User: How can a small helical binder grip a site where aromatic side chains sit among acidic residues, mostly on loops? The target is a lipid-binding hydrolase from Bacteroidales, possibly a single domain of it, and the binder has 71 residues.

Target sequence: MKKYMILLLASLAFTFVACDNDTEPGGTAVEKMAGDWWVTVNAFIDGKEVEDPFGAGHLQMSTYNTASNSETEMWLDDLGNFWEYKLKVNVNYAARTFSTTGFVDNVTYESKVKITDGKVLEKAATTPSGMPADSIVYMVQFDDDEDGLTYKVSGFRRTGFPADDF

Starting binder: DKEEKYEKLEEIIDSSSGRIKKFMRRMFEKYGEDMDEEELDKFIKVIDHAKNKGIKEFIELAAEFIEFKKQ

Computed backbone of the complex, before any changes:
Amino acid sequence: MKKYMILLLASLAFTFVACDNDTEPGGTAVEKMAGDWWVTVNAFIDGKEVEDPFGAGHLQMSTYNTASNSETEMWLDDLGNFWEYKLKVNVNYAARTFSTTGFVDNVTYESKVKITDGKVLEKAATTPSGMPADSIVYMVQFDDDEDGLTYKVSGFRRTGFPADDF
Amino acid sequence: DKEEKYEKLEEIIDSSSGRIKKFMRRMFEKYGEDMDEEELDKFIKVIDHAKNKGIKEFIELAAEFIEFKKQ
């Protein structure tokens, strides 16, 4: 009993310390589709999916609300971990899908990026530690790619356990 | 020696343009310091050949090298 009371009090104290008055109340309009993700990148070459053709392994990327906090758009941000892309995508929140209308501006450098077939699926992935996690998948293309390759980015939401990090 | 090969890699990357340059720079940043001299020789050959051809050709030429690095 005393051991559980100490644990509970520590939890409450952590909650108060972690309570940042500058944080946004509740959640964002795209809360269920926003997050930090571990992904891998495949490429389609001559209609065939080539696994991790760059040898990049797992990469972090993020999705998050825009400043307007609209449920019809979100940021898609590779955090500079591979191609350095950050762009707004159209969101269908009820369907948990996202995409762009054609090629749209990349905010990290002068290029345009196209996202198709974006989807977040609740608890559809299993992490290395065996935990269920939301999955993410999308196709990405770049306007400055003379070959017009399509890349498949897919993975799972970060759990915070070290065993599920790369 | 490895320093000479790093200088060669930088020269090839710096002489490239467009998306292939960004890709080669990223690959060098991720793998460059962990490559031994044999791996550097292979990477130099691949990027020197692919620098004017595009990412698709780089992927096709580098598949054996990337498979080797995964082991």

Expert: It has to cover nonpolar surface without stranding nearby charges and backbone groups away from water or a partner. At the start, binder helices 2 and 4 lie against the target's Phe54 and Trp83, with acids such as its Asp46 and Asp147 nearby. All structures and outcomes here are computed rather than measured, so they may be mistaken.

User: What happens to a binder mutant with leucine in place of Arg19 and phenylalanine in place of Ile55?

Expert: It underperforms in silico, so the starting binder remains the parent sequence, the best design so far. In the parent, Arg19 lies against the target's Trp83 and hydrogen-bonds to its Tyr109, while Ile55 meets target Phe54 and Trp83. The mutant cannot be placed reliably. A lost hydrogen bond or crowding by the new ring could be responsible, but the two are not separated.

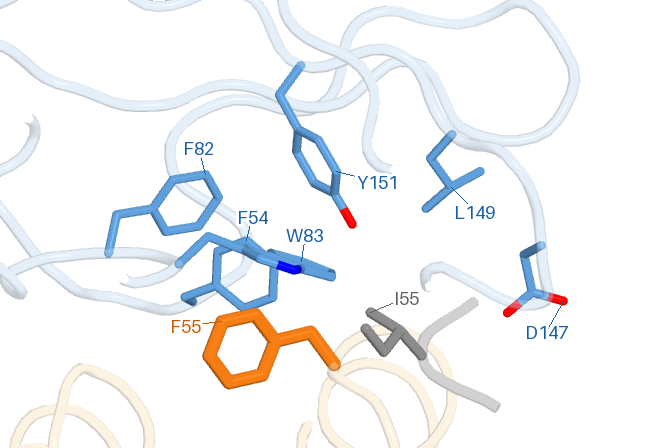
Phenylalanine (orange) in place of binder Ile55 (gray), with target residues including Phe54, Phe82 and Trp83 in blue. In every panel, a dashed line is a polar contact in that particular model; the text goes by what most predictions agree on, which may be fewer bonds.

User: What about threonine in place of Ala63?

Expert: The modelled interface improves, and this mutant becomes the parent sequence. Ala63, on helix 4, has no consistent contact, and the larger threonine only grazes the target's Val50. So faint a touch does not really explain the gain.

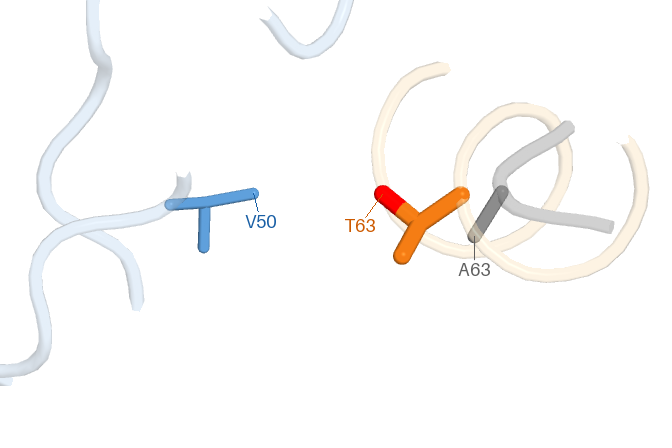
Threonine in place of binder Ala63, beside target Val50.

User: And leucine in place of Phe23?

Expert: The predicted effect is negative, and phenylalanine stays. From helix 2, its ring nestles against the target's Phe54, Phe82 and Trp83, whereas leucine reaches only Phe54. Binder Met27 also loses touch with that residue. A smaller, nonaromatic side chain seems unable to span the cluster.

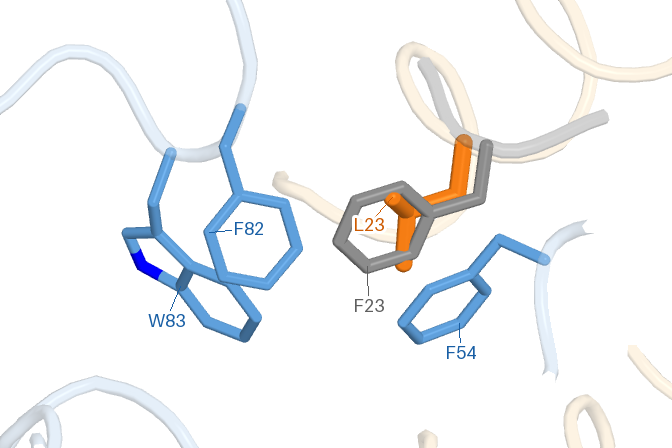
Leucine in place of binder Phe23, with target Phe54, Phe82 and Trp83.

User: How does tryptophan in place of both Ile55 and Phe58 fare?

Expert: It scores below the parent sequence and is dropped. Both original helix 4 residues rest on the target's Phe54, and Ile55 also meets its Trp83. No dependable binding arrangement emerges for the mutant. Two bulky indoles may overfill this space, though neither can be blamed individually.

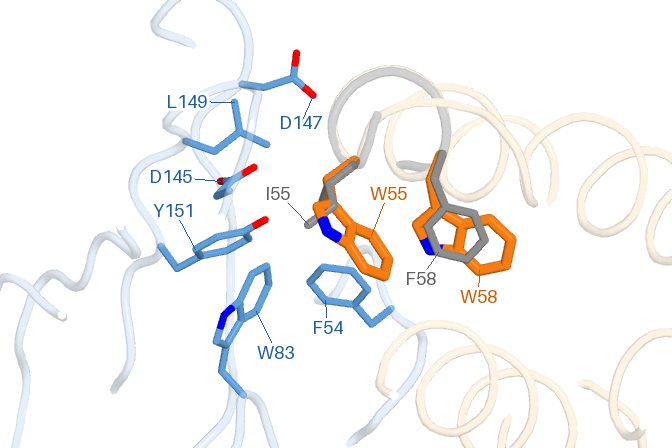
Tryptophan in place of binder Ile55 and Phe58, near target Phe54, Trp83 and Tyr151.

User: What of lysine in place of Arg19, with serine in place of Ala62?

Expert: This mutant outperforms the parent in silico, and both substitutions carry forward. Like arginine, Lys19 lies along the target's Trp83 and hydrogen-bonds to that residue's backbone and to target Tyr109. It also leans on the tyrosine and forms a salt bridge with target Glu84. On helix 4, Ala62 merely brushes the target's Pro53, while serine hydrogen-bonds to the proline's backbone. Either new polar interaction could contribute.

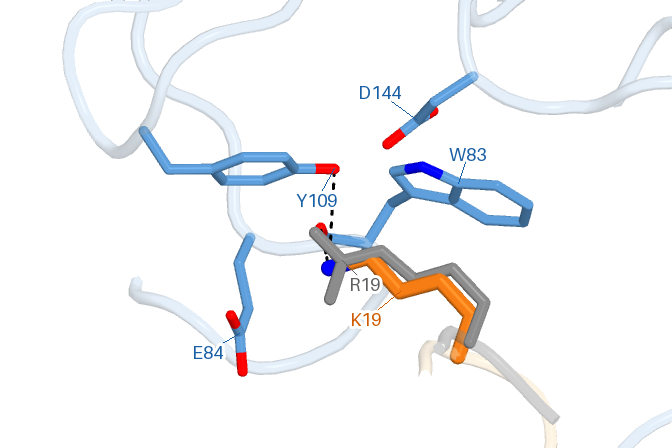
Lysine in place of binder Arg19, with target Trp83, Glu84, Tyr109 and Asp144.

User: Suppose there is valine in place of Ile20 and leucine in place of Ile66.

Expert: The pair is predicted to be helpful and joins the parent sequence. Position 20 has no persistent target contact either way. Ile66 only skims the target's Asp52 and Pro53, but leucine, which branches farther from the backbone, settles against its Gly55. Meanwhile, binder Arg26 takes over from binder Lys22 in hydrogen-bonding to the backbone of target Gly80 and Phe82, and from binder Lys19 in pairing with target Glu84. The benefit cannot be assigned to one substitution.

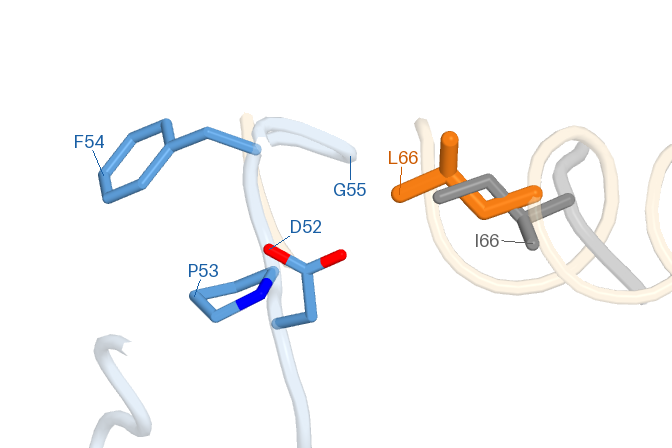
Leucine in place of binder Ile66, beside target Asp52, Pro53, Phe54 and Gly55.

User: What does threonine in place of the binder's Gly54 do?

Expert: Its predicted effect is positive, so it is kept. This loop glycine hardly reaches the target's Asp147, whereas threonine hydrogen-bonds to it and rests against target Glu146. Binder Lys70 also gains a salt bridge with target Asp52, although binder Ile55 and Lys56 lose backbone hydrogen bonds to target Asp147. A small hydroxyl-bearing side chain plausibly suits this acidic loop.

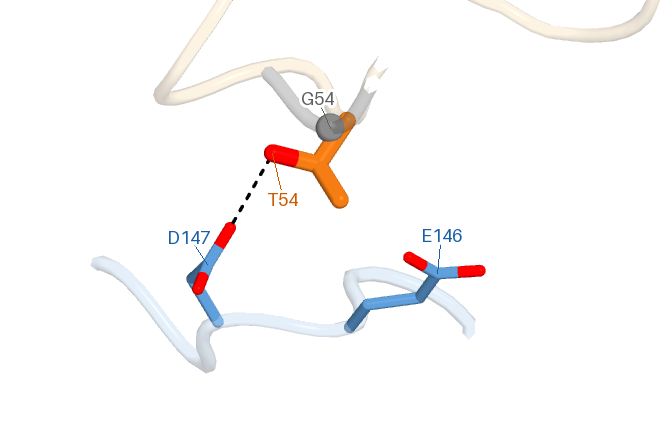
Threonine in place of binder Gly54, with target Glu146 and Asp147.

User: And arginine in place of Ile55?

Expert: The modelled interface deteriorates sharply, and the parent sequence stands. Isoleucine sits against the target's Phe54 and Trp83, while the arginine mutant finds no convincing placement. Despite the acids nearby, a long charged side chain is probably costly to fit among those rings.

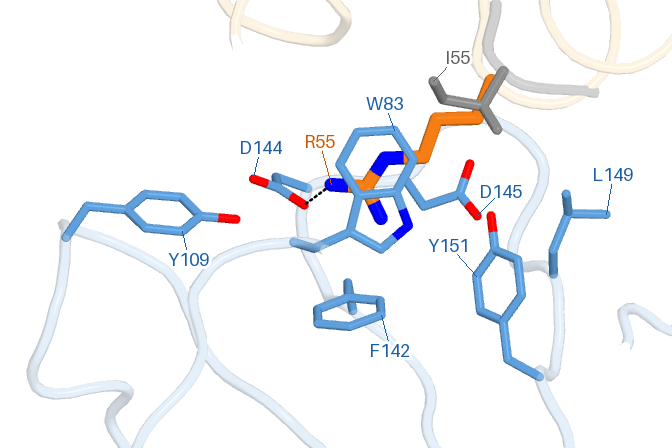
Arginine in place of binder Ile55, near target Trp83, Asp144 and Asp145.

User: How about glutamine in place of Tyr31?

Expert: It is predicted to be harmless but brings no advantage, so tyrosine stays. Tyr31, on helix 2, touches the target's Gly55 and hydrogen-bonds to its backbone. Glutamine keeps only the hydrogen bond, while other contacts are both gained and lost. The ring appears dispensable when an amide can supply that bond.

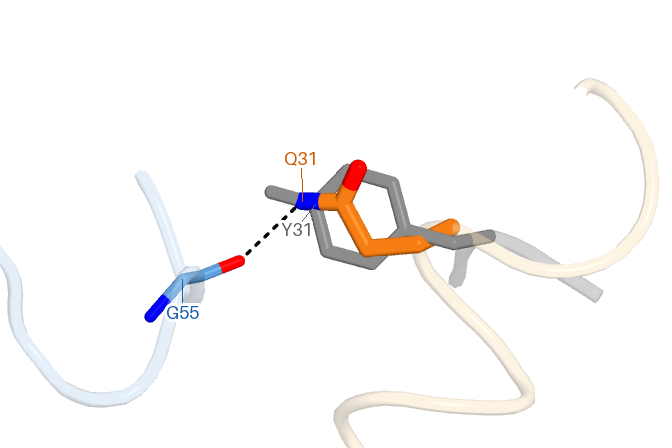
Glutamine in place of binder Tyr31, beside target Gly55.

User: What does leucine in place of Phe23 do in the current parent sequence?

Expert: This mutant scores far below the parent and is set aside. Phe23 still spans the target's Phe54, Phe82 and Trp83, and with leucine the binder's position becomes uncertain. The substitutions adopted in between apparently cannot make up for that ring.

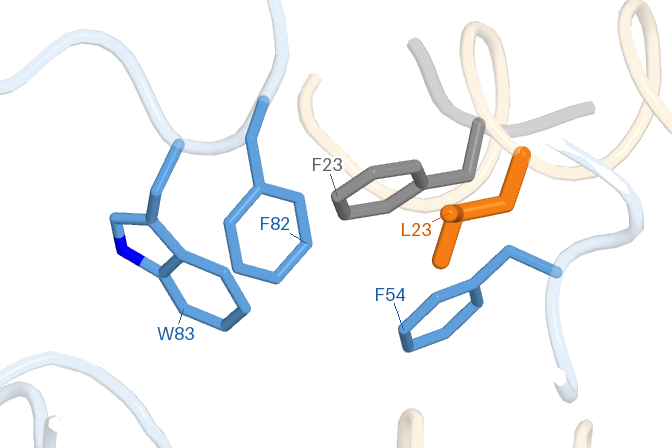
Leucine in place of binder Phe23, near target Phe54, Phe82 and Trp83.

User: And lysine in place of Glu7, together with glutamine in place of Tyr31?

Expert: The predicted effect is neutral, and neither is adopted. Position 7, on helix 1, makes no lasting target contact with either charge. Gln31 again preserves the hydrogen bond to the backbone of target Gly55 without the ring's packing. The result matches glutamine alone, suggesting that the charge reversal matters little.

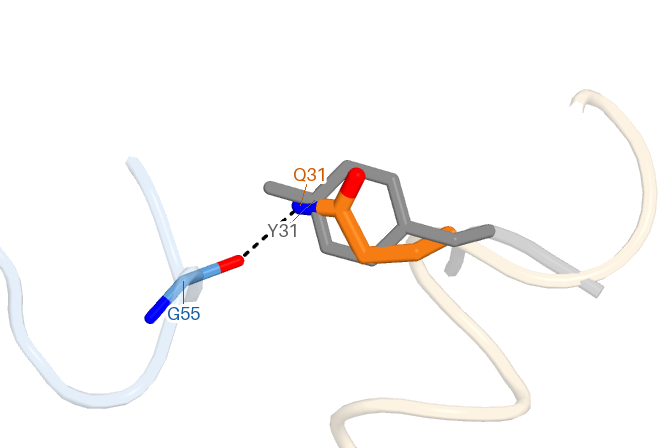
Glutamine in place of binder Tyr31, with target Gly55.

User: What follows from glutamate in place of Ile59?

Expert: It is predicted to be very harmful, so isoleucine remains. Ile59 extends from helix 4 onto the target's Ile45, Pro53 and Phe54, and the mutant yields no trustworthy complex. A carboxylate on this nonpolar patch would probably shed water without compensation, and the acidic surroundings may repel it.

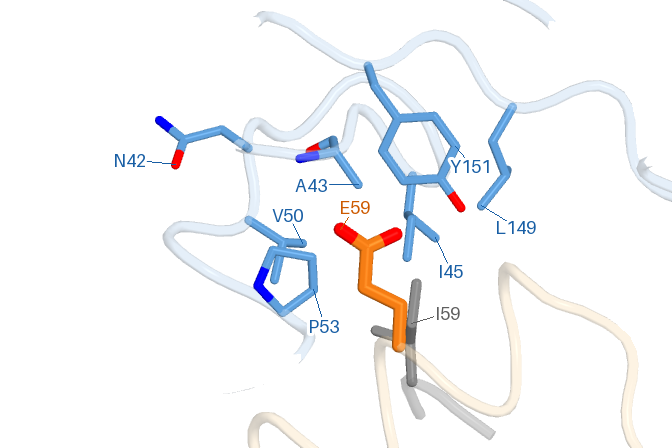
Glutamate in place of binder Ile59, laid onto the parent's pose near target Ile45, Pro53 and Leu149.

User: What about leucine in place of Phe23 plus valine in place of Ile55?

Expert: The mutant underperforms badly in silico and is discarded. Valine retains isoleucine's contacts with the target's Phe54 and Trp83, but Leu23 keeps only target Phe54, losing Phe82 and Trp83. Leucine alone already causes a large drop in this parent, so it could account for the result. Valine's own effect remains unknown.

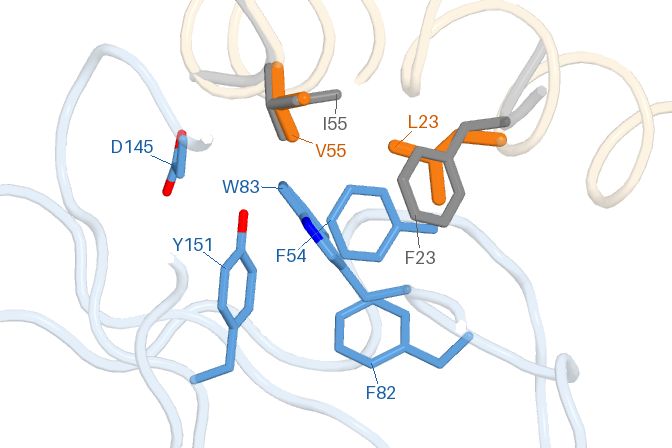
Leucine in place of binder Phe23 and valine in place of Ile55, with target Phe54, Phe82 and Trp83.

User: How does tyrosine in place of Lys56 compare?

Expert: It scores far below the parent sequence, which keeps its lysine. Lys56, on helix 4, runs along the target's Asp147 and Leu149 and forms a salt bridge with its Asp46. Tyrosine preserves the packing, reaches target Ile45 and adds a backbone hydrogen bond to target Asp147, but loses the salt bridge. Binder Arg26 loses its polar links too. Charge pairing seems to be worth more here than added nonpolar contact.

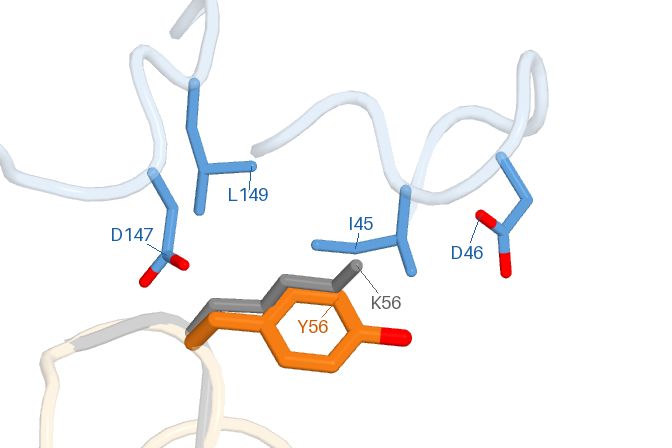
Tyrosine in place of binder Lys56, with target Ile45, Asp46, Asp147 and Leu149.

User: And aspartate in place of Lys22, with leucine in place of Phe23?

Expert: The predicted effect is strongly negative, and neither carries forward. Lys22 forms a salt bridge with the target's Glu84, whereas aspartate, short and negatively charged, finds no regular partner. Leu23 again holds only target Phe54 within the aromatic cluster. Because leucine is so damaging alone, the cost of the aspartate is unclear.

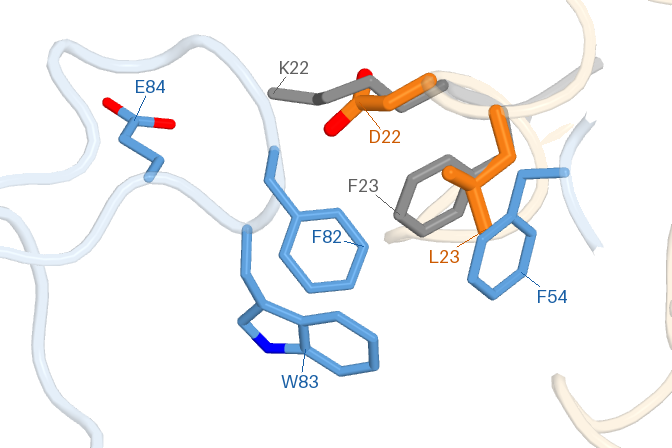
Aspartate in place of binder Lys22 and leucine in place of Phe23, with target Phe54, Phe82, Trp83 and Glu84.

User: What happens with tryptophan in place of Phe23?

Expert: The modelled interface deteriorates greatly, so phenylalanine is retained. Tryptophan still meets the target's Phe54 and Trp83 but misses its Phe82. Binder Lys19 trades some of its contacts for target Phe142 and Asp144, and binder Arg26 loses its bond to the backbone of target Phe82. Taken with leucine, this suggests that size and shape matter, and that being aromatic is not enough.

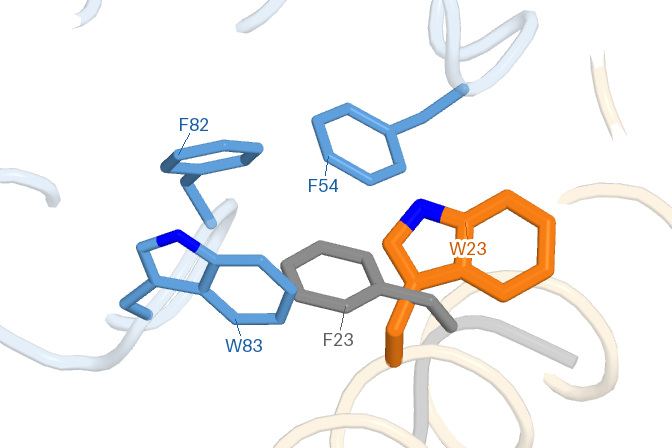
Tryptophan in place of binder Phe23, with target Phe54, Phe82 and Trp83.

User: What about arginine in place of Lys22?

Expert: This substitution is predicted to be very harmful and is not kept. Arginine maintains lysine's packing and salt bridge with the target's Glu84 and adds a hydrogen bond to the backbone of its Gly80. However, binder Arg26 loses its own bridge to that glutamate, and packing against target Gly55 and Ala56 loosens. The neighbouring arginines may compete, though the contacts do not explain so large a drop.

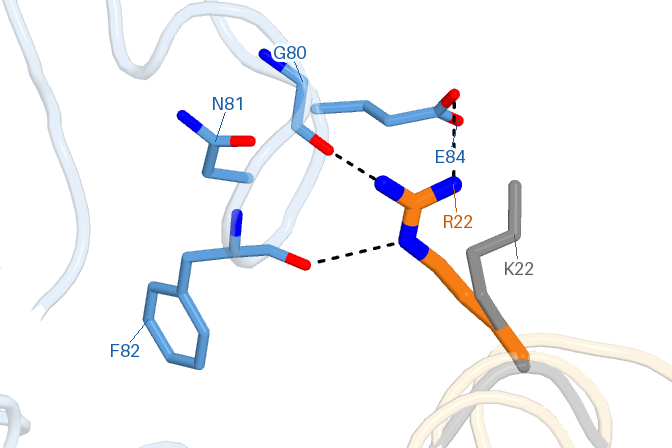
Arginine in place of binder Lys22, with target Gly80, Asn81, Phe82 and Glu84.

User: And valine in place of Phe58, with arginine in place of Ile59?

Expert: In silico, this mutant underperforms by a wide margin, leaving the parent sequence unchanged. Phe58 normally rests on the target's Phe54, and Ile59 covers its Ile45, Pro53 and Phe54. The mutant has no well-defined bound position. As with glutamate, a charge at position 59 probably suits the patch poorly, but shrinking Phe58 may contribute too.

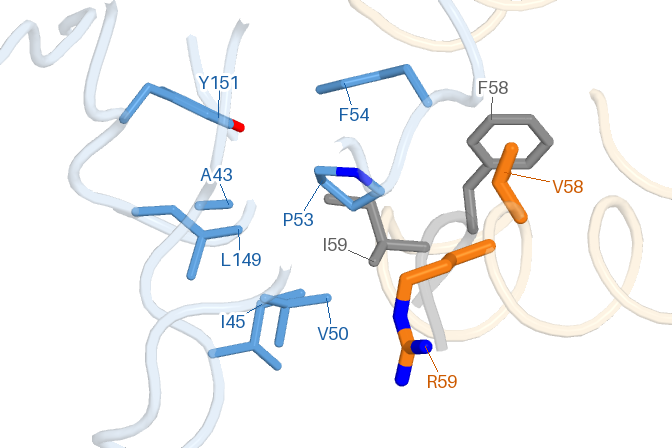
Valine in place of binder Phe58 and arginine in place of Ile59, near target Ile45, Pro53 and Phe54.

User: Which design comes out best overall?

Expert: It has lysine in place of Arg19, valine in place of Ile20, threonine in place of Gly54, serine in place of Ala62, threonine in place of Ala63 and leucine in place of Ile66. It scores far above the starting binder, and its interface is predicted with confidence.

Final binder: DKEEKYEKLEEIIDSSSGKVKKFMRRMFEKYGEDMDEEELDKFIKVIDHAKNKTIKEFIELSTEFLEFKKQ

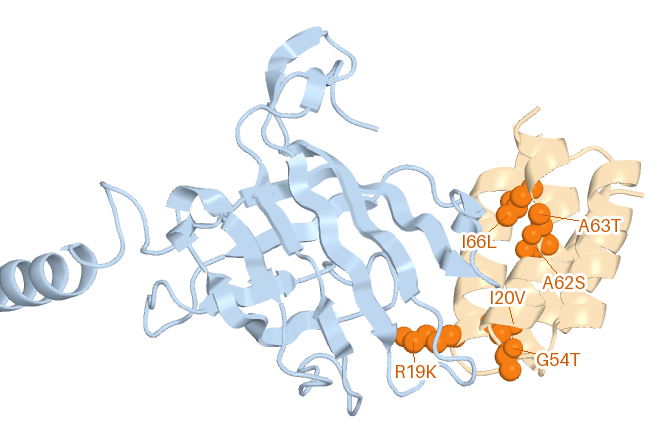
The whole final complex, with the target pale blue, the binder pale orange and side chains that differ from the start as orange spheres.

User: What does this target want from a binder?

Expert: The predictions favor a closely fitted nonpolar core. Phenylalanine at binder position 23 spans the target's Phe54, Phe82 and Trp83, while isoleucines at binder positions 55 and 59 cover the surface from its Trp83 to its Ile45. Binder Met27, Phe58 and Leu66 complete the enclosure of target Phe54.

Around that core, they favor positive charges and hydrogen-bond donors. Binder Lys22 and Arg26 pair with target Glu84, Lys56 with target Asp46, and Lys70 with target Asp52. Binder Lys19 and Thr54 hydrogen-bond to the target's Tyr109 and Asp147 respectively, and binder position 31 accepts tyrosine or glutamine.

The predictions disfavor leucine or tryptophan at binder position 23, charge at 55 or 59, tyrosine at 56 and even the conservative arginine at 22. Larger rings at 55 and 58 also look unpromising, although that evidence comes only from paired substitutions.